User: A tryptophan stands out in this binding site, among charged helical residues and a loop carrying methionine, leucine and valine. The target is a helix-turn-helix domain-containing protein from Paenibacillaceae.

Target sequence: MRYYTLSEVANKLTKASRNMLVTQERVWHWIEKEGLHAERVPDNIRVGTRPYLIAESDLISFLQEKGWNVDLIFPA

Starting minibinder, 90 residues: SLRALLDALVDADDADEFNAAAKALYDALKSLGLEQSRSYKDLQRDIRFMESDGDPPEYPPSEEDFPEEMTVDELKDDFERGLEEKRKQQ

Modelled complex:
């Protein structure tokens, strides 16, 4: 299972959309307020600026519900 | 230029490049005196988010502080509007 940090999600979606800036704070808001599932890792494991990892399957499900074209973002 | 920095952000190949481009754009907007623009405020929150540990210390309490994502064209328009306002003040 591939996992993403907040920054990696922000980068991937901004580049894939080519039309919309997605910040990592926006991704965090999705976790806190809009139901994007993320796992919090122990503080002794550094995985970016925040201790969240988002599974690819959860991200795909969330983006599909928001109407993103996930096949263009996650080819094969 | 601000346009070049925005292009670097949109075209970044990895998260480190993405974060560096966001910081550069934020710094450029600050140096140009555009602290009141929507683009600056959005980037400032993201920079503060990147620099804080753990949970963010403060979030705006309302959904109005999390507007819809800005398109690249909207960001360009916001930059141009801010520069025009600065020019009128001088």
């Amino acid at each position: 299972m591939r996992y993403y940090t907040l920054s990696e999600v922000a980068n991937k979606l901004t580049k894939a959309s080519r039309n919309m800036l997605v910040t990592q704070e926006r991704v965090w808001h999705w976790i806190e307020k809009e139901g994007l599932h993320a796992e919090r890792v122990p503080d002794n494991i550094r995985v970016g600026t925040r201790p969240y990892l988002i599974a690819e399957s959860d991200l795909i499900s969330f983006l599909q519900e928001k109407g993103w074209n996930v096949d263009l973002i996650f080819p094969a | 230029s601000l346009r070049a920095l925005l292009d670097a952000l949109v075209d970044a190949d990895d998260a480190d490049e993405f974060n560096a481009a966001a910081k550069a754009l934020y710094d450029a907007l600050k140096s140009l005196g555009l602290e009141q623009s929507r683009s600056y405020k959005d980037l400032q929150r993201d920079i503060r988010f990147m620099e804080s540990d753990g949970d963010p210390p403060e979030y705006p309490p309302s959904e109005e502080d999390f507007p819809e994502e800005m398109t690249v064209d909207e960001l360009k328009d916001d930059f141009e509007r801010g520069l025009e306002e600065k020019r009128k003040q001088q």

How are substitutions in the binder judged?

Advisor: Each is compared with the best design so far, initially the starting one. All structures and effects come from computation, not from experiment.

User: Binder R45, in helix 3, packs against target E25 and forms a salt bridge with it. Can R45I out-bind the starting design?

Advisor: No, it is predicted to fall far short. No reliable bound arrangement emerges. Isoleucine cannot pair with a carboxylate, so losing the salt bridge is a likely cause.

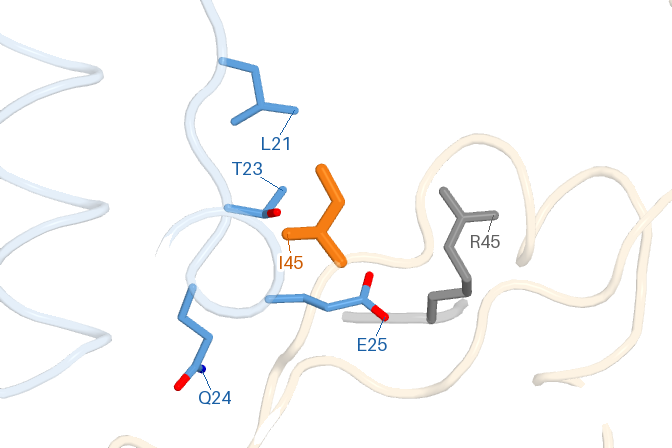
R45I, overlaid on the earlier pose near target L21, T23, Q24 and E25, with the old side chain gray, the new one orange and target residues blue. Throughout, dashed lines are the polar contacts of just the one model drawn; a bond that most other predictions lack is treated as absent in the text.

User: Binder F49, also in helix 3, lies against target L6, Q24, E25, W28 and R50. How should F49I rank?

Advisor: Below the starting design in predicted binding. Its placement is uncertain, but a smaller, branched side chain probably cannot cover the surface that the ring spans.

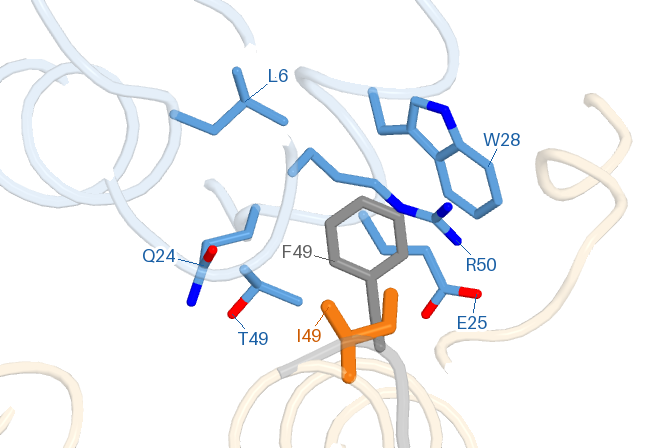
F49I beside target L6, Q24, E25, W28, T49 and R50.

User: Binder A15 touches target S7 and E8, binder Y59 hydrogen-bonds to target E25, and binder L75 rests on target L21. Would A15L/Y59M/L75F be expected to raise or lower binding?

Advisor: Lower it, most likely. The complex is not modelled with confidence. Two side chains grow and a hydroxyl disappears, but their effects cannot be separated.

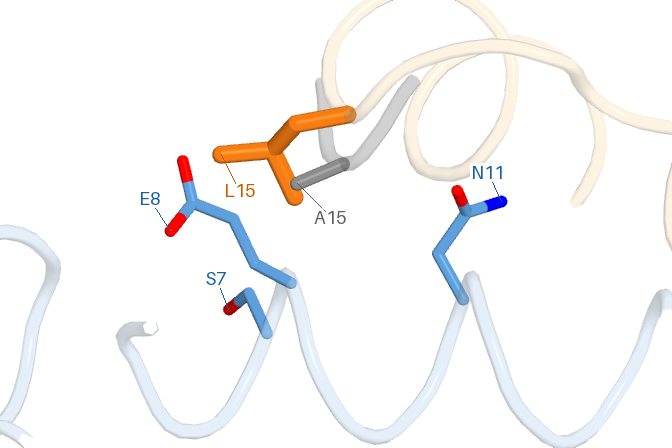
A15L beside target S7, E8 and N11.

User: Say the next step is A15P, at the start of binder helix 2, facing target S7 and E8. Gain, loss or no real change?

Advisor: A predicted gain, and it is carried forward. Proline keeps both contacts, while the binder's D14 gains a backbone hydrogen bond to target N11 and its T71 meets target M20. Proline suits a helix's first turn and may steady this stretch.

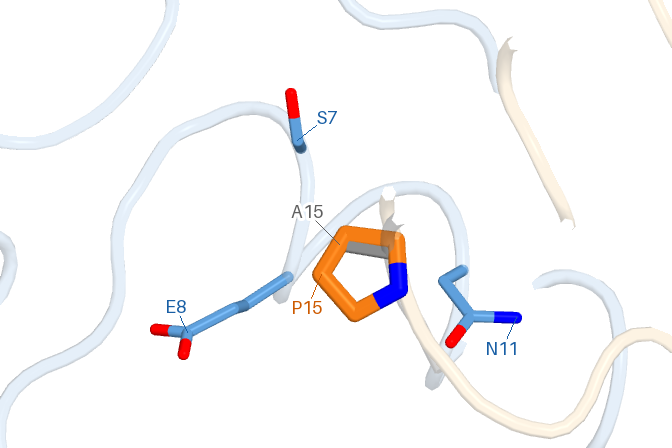
A15P beside target S7, E8 and N11.

User: Binder F18, in the same helix, packs against target A10, N11, T14 and L21. Can F18L out-bind the best design so far?

Advisor: No, the prediction puts it far behind, with no dependable placement. Leucine is hydrophobic too, so the ring's size and flat shape probably matter.

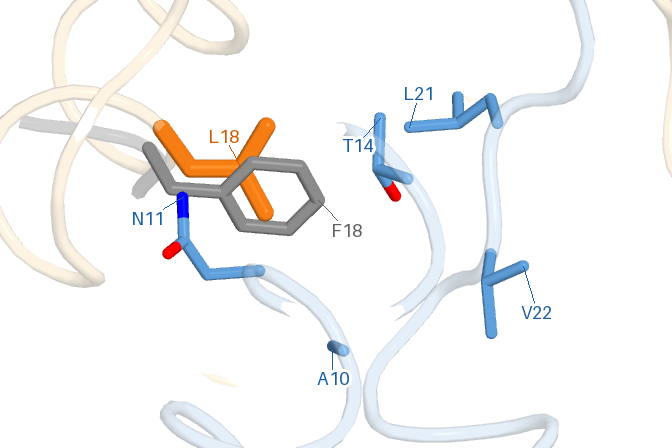
F18L beside target A10, N11, T14, L21 and V22.

User: Binder F66 covers target E25, R26 and H29. Binder E69 touches target M20 and salt-bridges to R26, and binder L75 touches target L21. Where should F66M/E69W/L75E rank?

Advisor: Far below the best design so far in modelled binding. No trustworthy complex results. Losing a ring, adding bulk or putting charge against a leucine could each contribute.

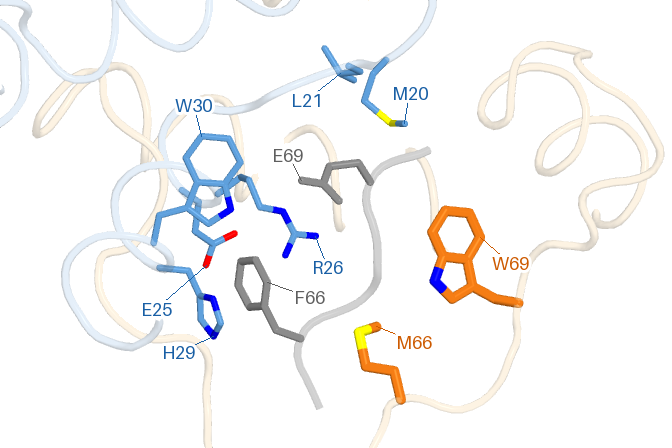
E69W and F66M, overlaid on the earlier pose near target M20, L21, E25, R26, H29 and W30.

User: Binder F49 now contacts target L6, Q24, E25 and W28. Would F49Y be expected to raise or lower binding?

Advisor: Lower it, most likely. Tyrosine keeps E25 and W28 and engages target R50 through packing and a backbone hydrogen bond, but loses L6 and Q24. The hydroxyl may displace the ring. Together with F49I, this suggests a spot closely fitted to phenylalanine.

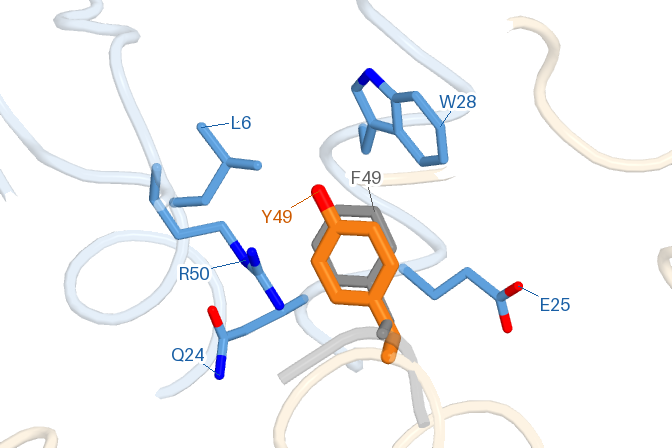
F49Y beside target L6, Q24, E25, W28 and R50.

User: Say we make F66I, replacing the binder loop's ring over target E25, R26 and H29. Gain, loss or no real change?

Advisor: A computed loss. Isoleucine reaches only H29. Binder E68 gains a backbone hydrogen bond to target R26, but the binder's E69 loses its salt bridge and its T71 leaves target M20. The broad ring probably helps seat the loop.

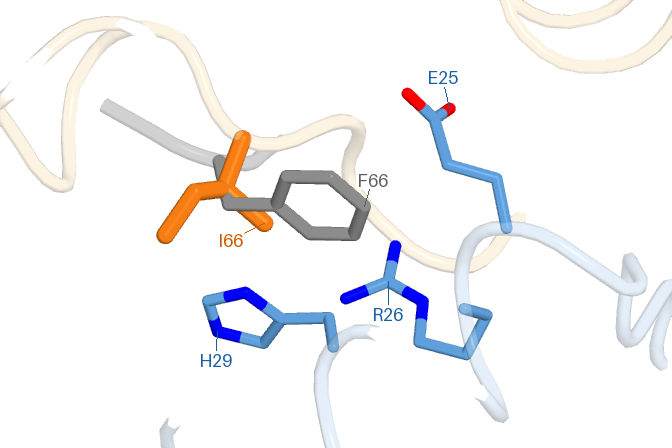
F66I beside target E25, R26 and H29.

User: Binder D13, in the loop after helix 1, forms a salt bridge with target K15. Can D13N out-bind the best design so far?

Advisor: No, it ties in the predictions, so D13 stays. Asparagine hydrogen-bonds to K15, and a neutral polar partner seems sufficient.

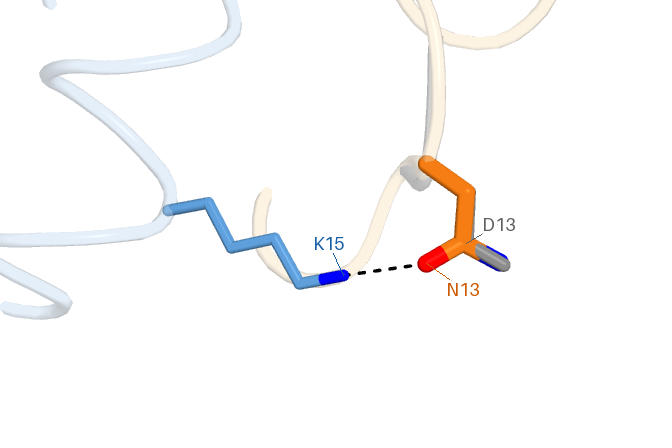
D13N beside target K15.

User: Binder loop residue E69 touches target M20 and R26, forming a salt bridge with the arginine. How should E69M rank?

Advisor: Above the best design so far in predicted binding, so it joins A15P. Methionine packs against target M20, V22 and R26, and binder G54 gains a backbone hydrogen bond to target R50. A flexible nonpolar chain seems to suit this greasy patch well enough to outweigh the lost charge pair.

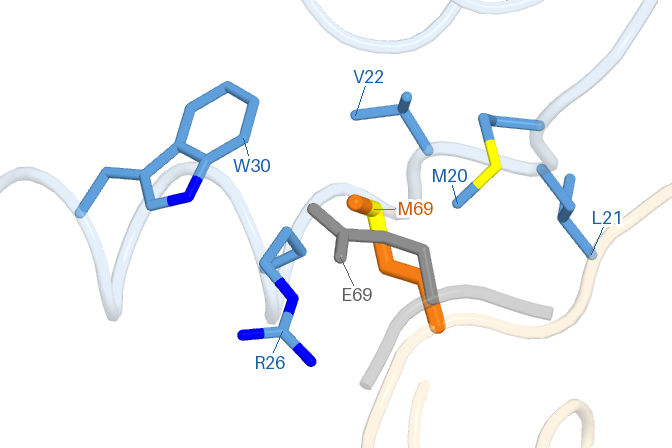
E69M beside target M20, L21, V22, R26 and W30.

User: Binder P15 touches target S7 and E8, binder E58 has no steady contact, and binder F66 covers target E25, R26 and H29. Would P15H/E58V/F66T be expected to raise or lower binding?

Advisor: Lower it, most likely. Histidine keeps its neighbours and adds a backbone hydrogen bond to target N11, valine makes no steady contact, and threonine holds only H29. The binder's D14 and F49 lose backbone hydrogen bonds, and its M50 leaves target Q24. The shrunken contact at 66 recalls F66I, though this step cannot assign blame.

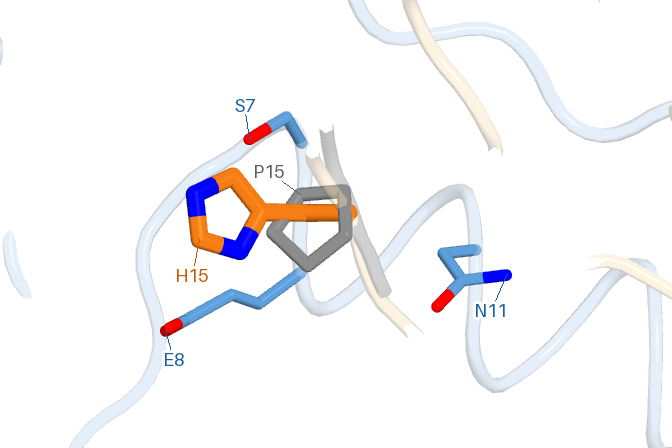
P15H beside target S7, E8 and N11.

User: Binder V10, in helix 1, leans on target R18. Say we make V10A. Gain, loss or no real change?

Advisor: A large predicted loss, with no convincing bound structure. Valine may supply needed packing against the arginine, although one contact hardly explains so large a drop.

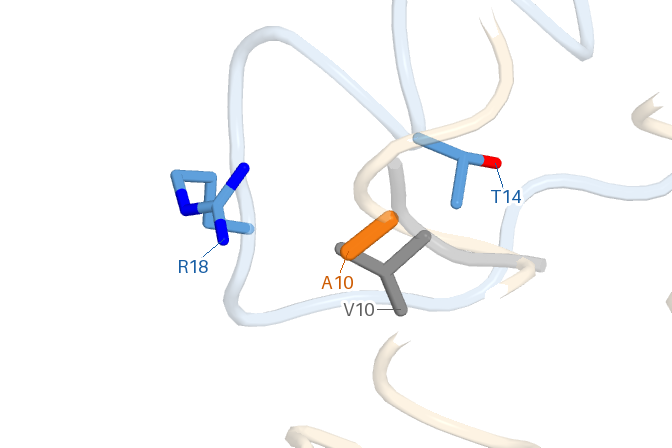
V10A beside target T14 and R18.

User: Binder V10 meets target R18, binder R45 pairs with target E25, and binder V72 packs and shares a backbone hydrogen bond with target N19. Can V10A/R45H/V72I out-bind the best design so far?

Advisor: No, it is predicted to fall far short. Alanine only grazes target T14, K15 and R18. Histidine touches E25 without a salt bridge, and isoleucine preserves the N19 contacts. Packing on target Q24 and V22 also disappears. V10A alone is costly enough that this says little about its companions.

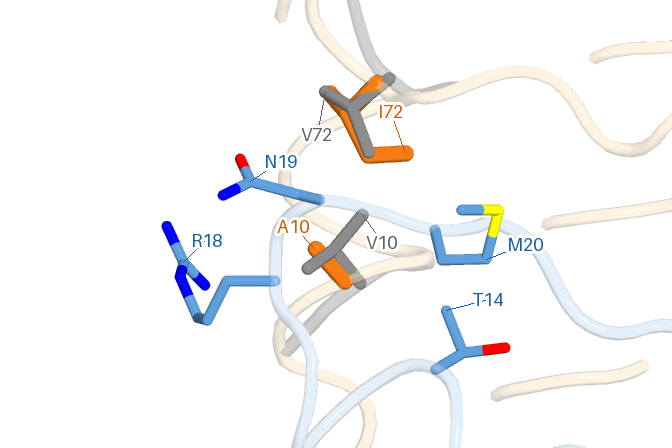
V72I and V10A beside target T14, R18, N19 and M20.

User: Binder loop residue P57 has no lasting contact with the target. How should P57D rank?

Advisor: Level with the best design so far in computed binding, so P57 stays. Aspartate also finds no steady partner. The binder's G54 and D55 lose backbone hydrogen bonds to target R50, perhaps offset by D55 no longer sitting near the like-charged target D43.

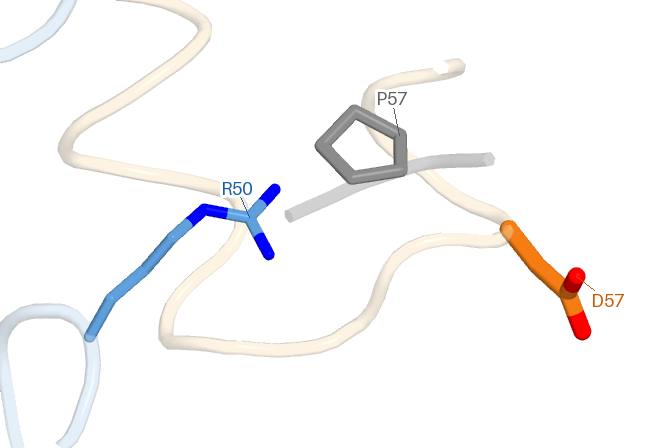
P57D near target R50.

User: Binder V72 begins helix 4, packing on target N19 and pairing with its backbone. Would V72K be expected to raise or lower binding?

Advisor: Lower it, most likely. The N19 contacts survive and binder D53 gains a salt bridge to target R46. However, binder D11 loses its bridge to target R18, and binder D55 its backbone bond to target R50. A positive charge near R18 may be unwelcome.

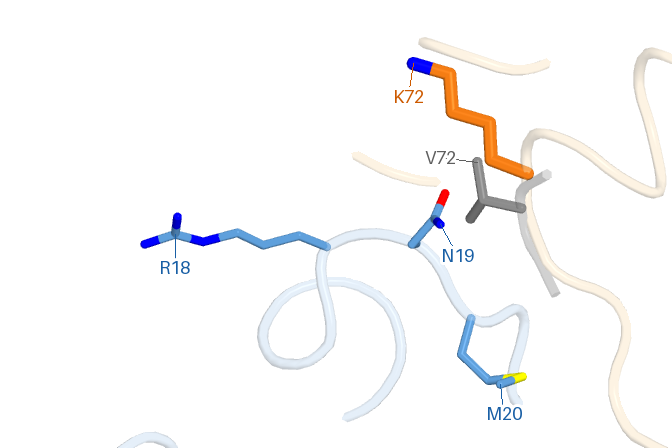
V72K beside target R18, N19 and M20.

User: Binder D53 only brushes target R50, binder F66 covers target E25, R26 and H29, and binder V72 holds target N19. Say we make D53G/F66Y/V72I. Gain, loss or no real change?

Advisor: A predicted gain, and all three are kept. Glycine still just brushes R50. Tyrosine retains the ring's contacts and hydrogen-bonds to E25, while isoleucine extends its packing to target M20 and L21. Binder M69 reaches target W30, though binder P60 leaves target E32 and K33. The added contacts plausibly help, but no single substitution can take the credit.

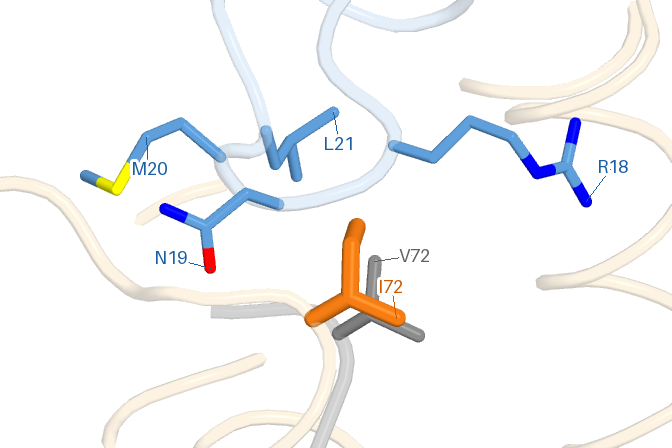
V72I beside target R18, N19, M20 and L21.

User: Binder D46, in helix 3, touches target T23 and E25 and hydrogen-bonds to the backbone of Q24 and E25. Can D46A out-bind the best design so far?

Advisor: No, it is predicted to fall short. Alanine keeps only T23, and packing by binder R45 and I72 also diminishes. Aspartate probably caps the free backbone NH groups at the start of the target helix, which a methyl group cannot do.

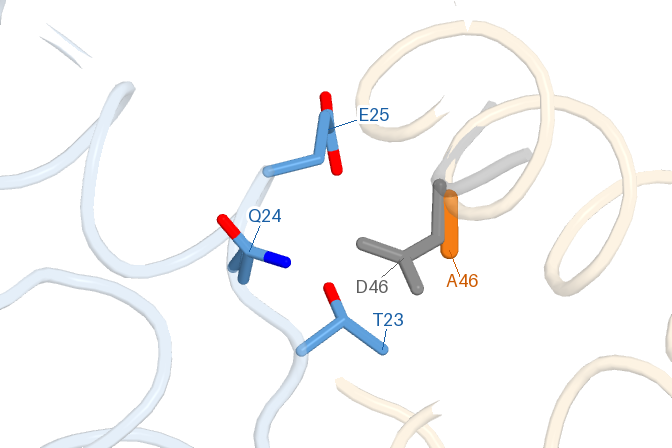
D46A beside target T23, Q24 and E25.

User: Binder R38, in helix 3, has no steady target contact. How should R38P rank?

Advisor: Below the best design so far in predicted binding. Proline makes no steady contact either. The binder's P56 and T71 gain packing on target Y52 and N19, respectively, while its I72 leaves target M20. These shifts do not explain the loss, but proline may distort the helix.

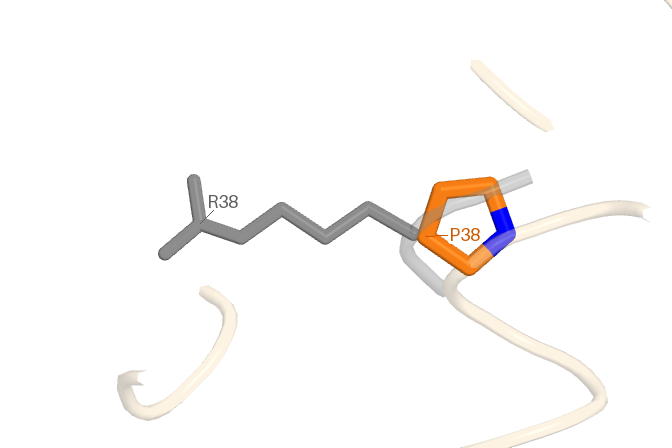
R38P, with no target residue close enough to show.

User: Which design comes out best overall?

Advisor: The one carrying A15P/D53G/F66Y/E69M/V72I. It is predicted to bind far better than the start, with a confidently modelled interface.

Final sequence: SLRALLDALVDADDPDEFNAAAKALYDALKSLGLEQSRSYKDLQRDIRFMESGGDPPEYPPSEEDYPEMMTIDELKDDFERGLEEKRKQQ

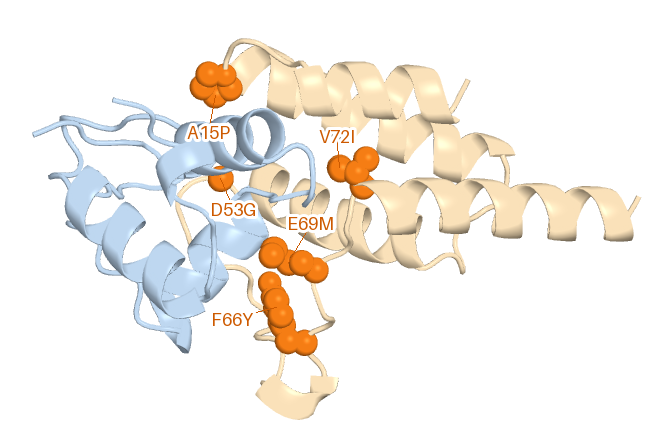
The final complex, with the target pale blue, the binder pale orange and side chains that differ from the start as orange spheres.

User: What does this target want from a binder?

Advisor: The predictions favor aromatic rings at three binder positions: F18 against target A10, N11 and T14; F49 against target L6, Q24 and W28; and tyrosine or phenylalanine at 66 over target E25, R26 and H29. Around target E25 they favor binder R45 for its charge and binder D46 for its hydrogen bonds to the target backbone.

Along the target loop from R18 to L21, they favor nonpolar binder side chains: valine at 10, methionine at 69, and isoleucine or valine at 72. Proline suits the start of binder helix 2, while binder position 13 accepts aspartate or asparagine.

They disfavor replacing the rings with smaller aliphatic side chains, adding a hydroxyl at binder position 49, trimming 10 or 46 to alanine, removing the charge at 45, and placing lysine at 72 or proline at 38.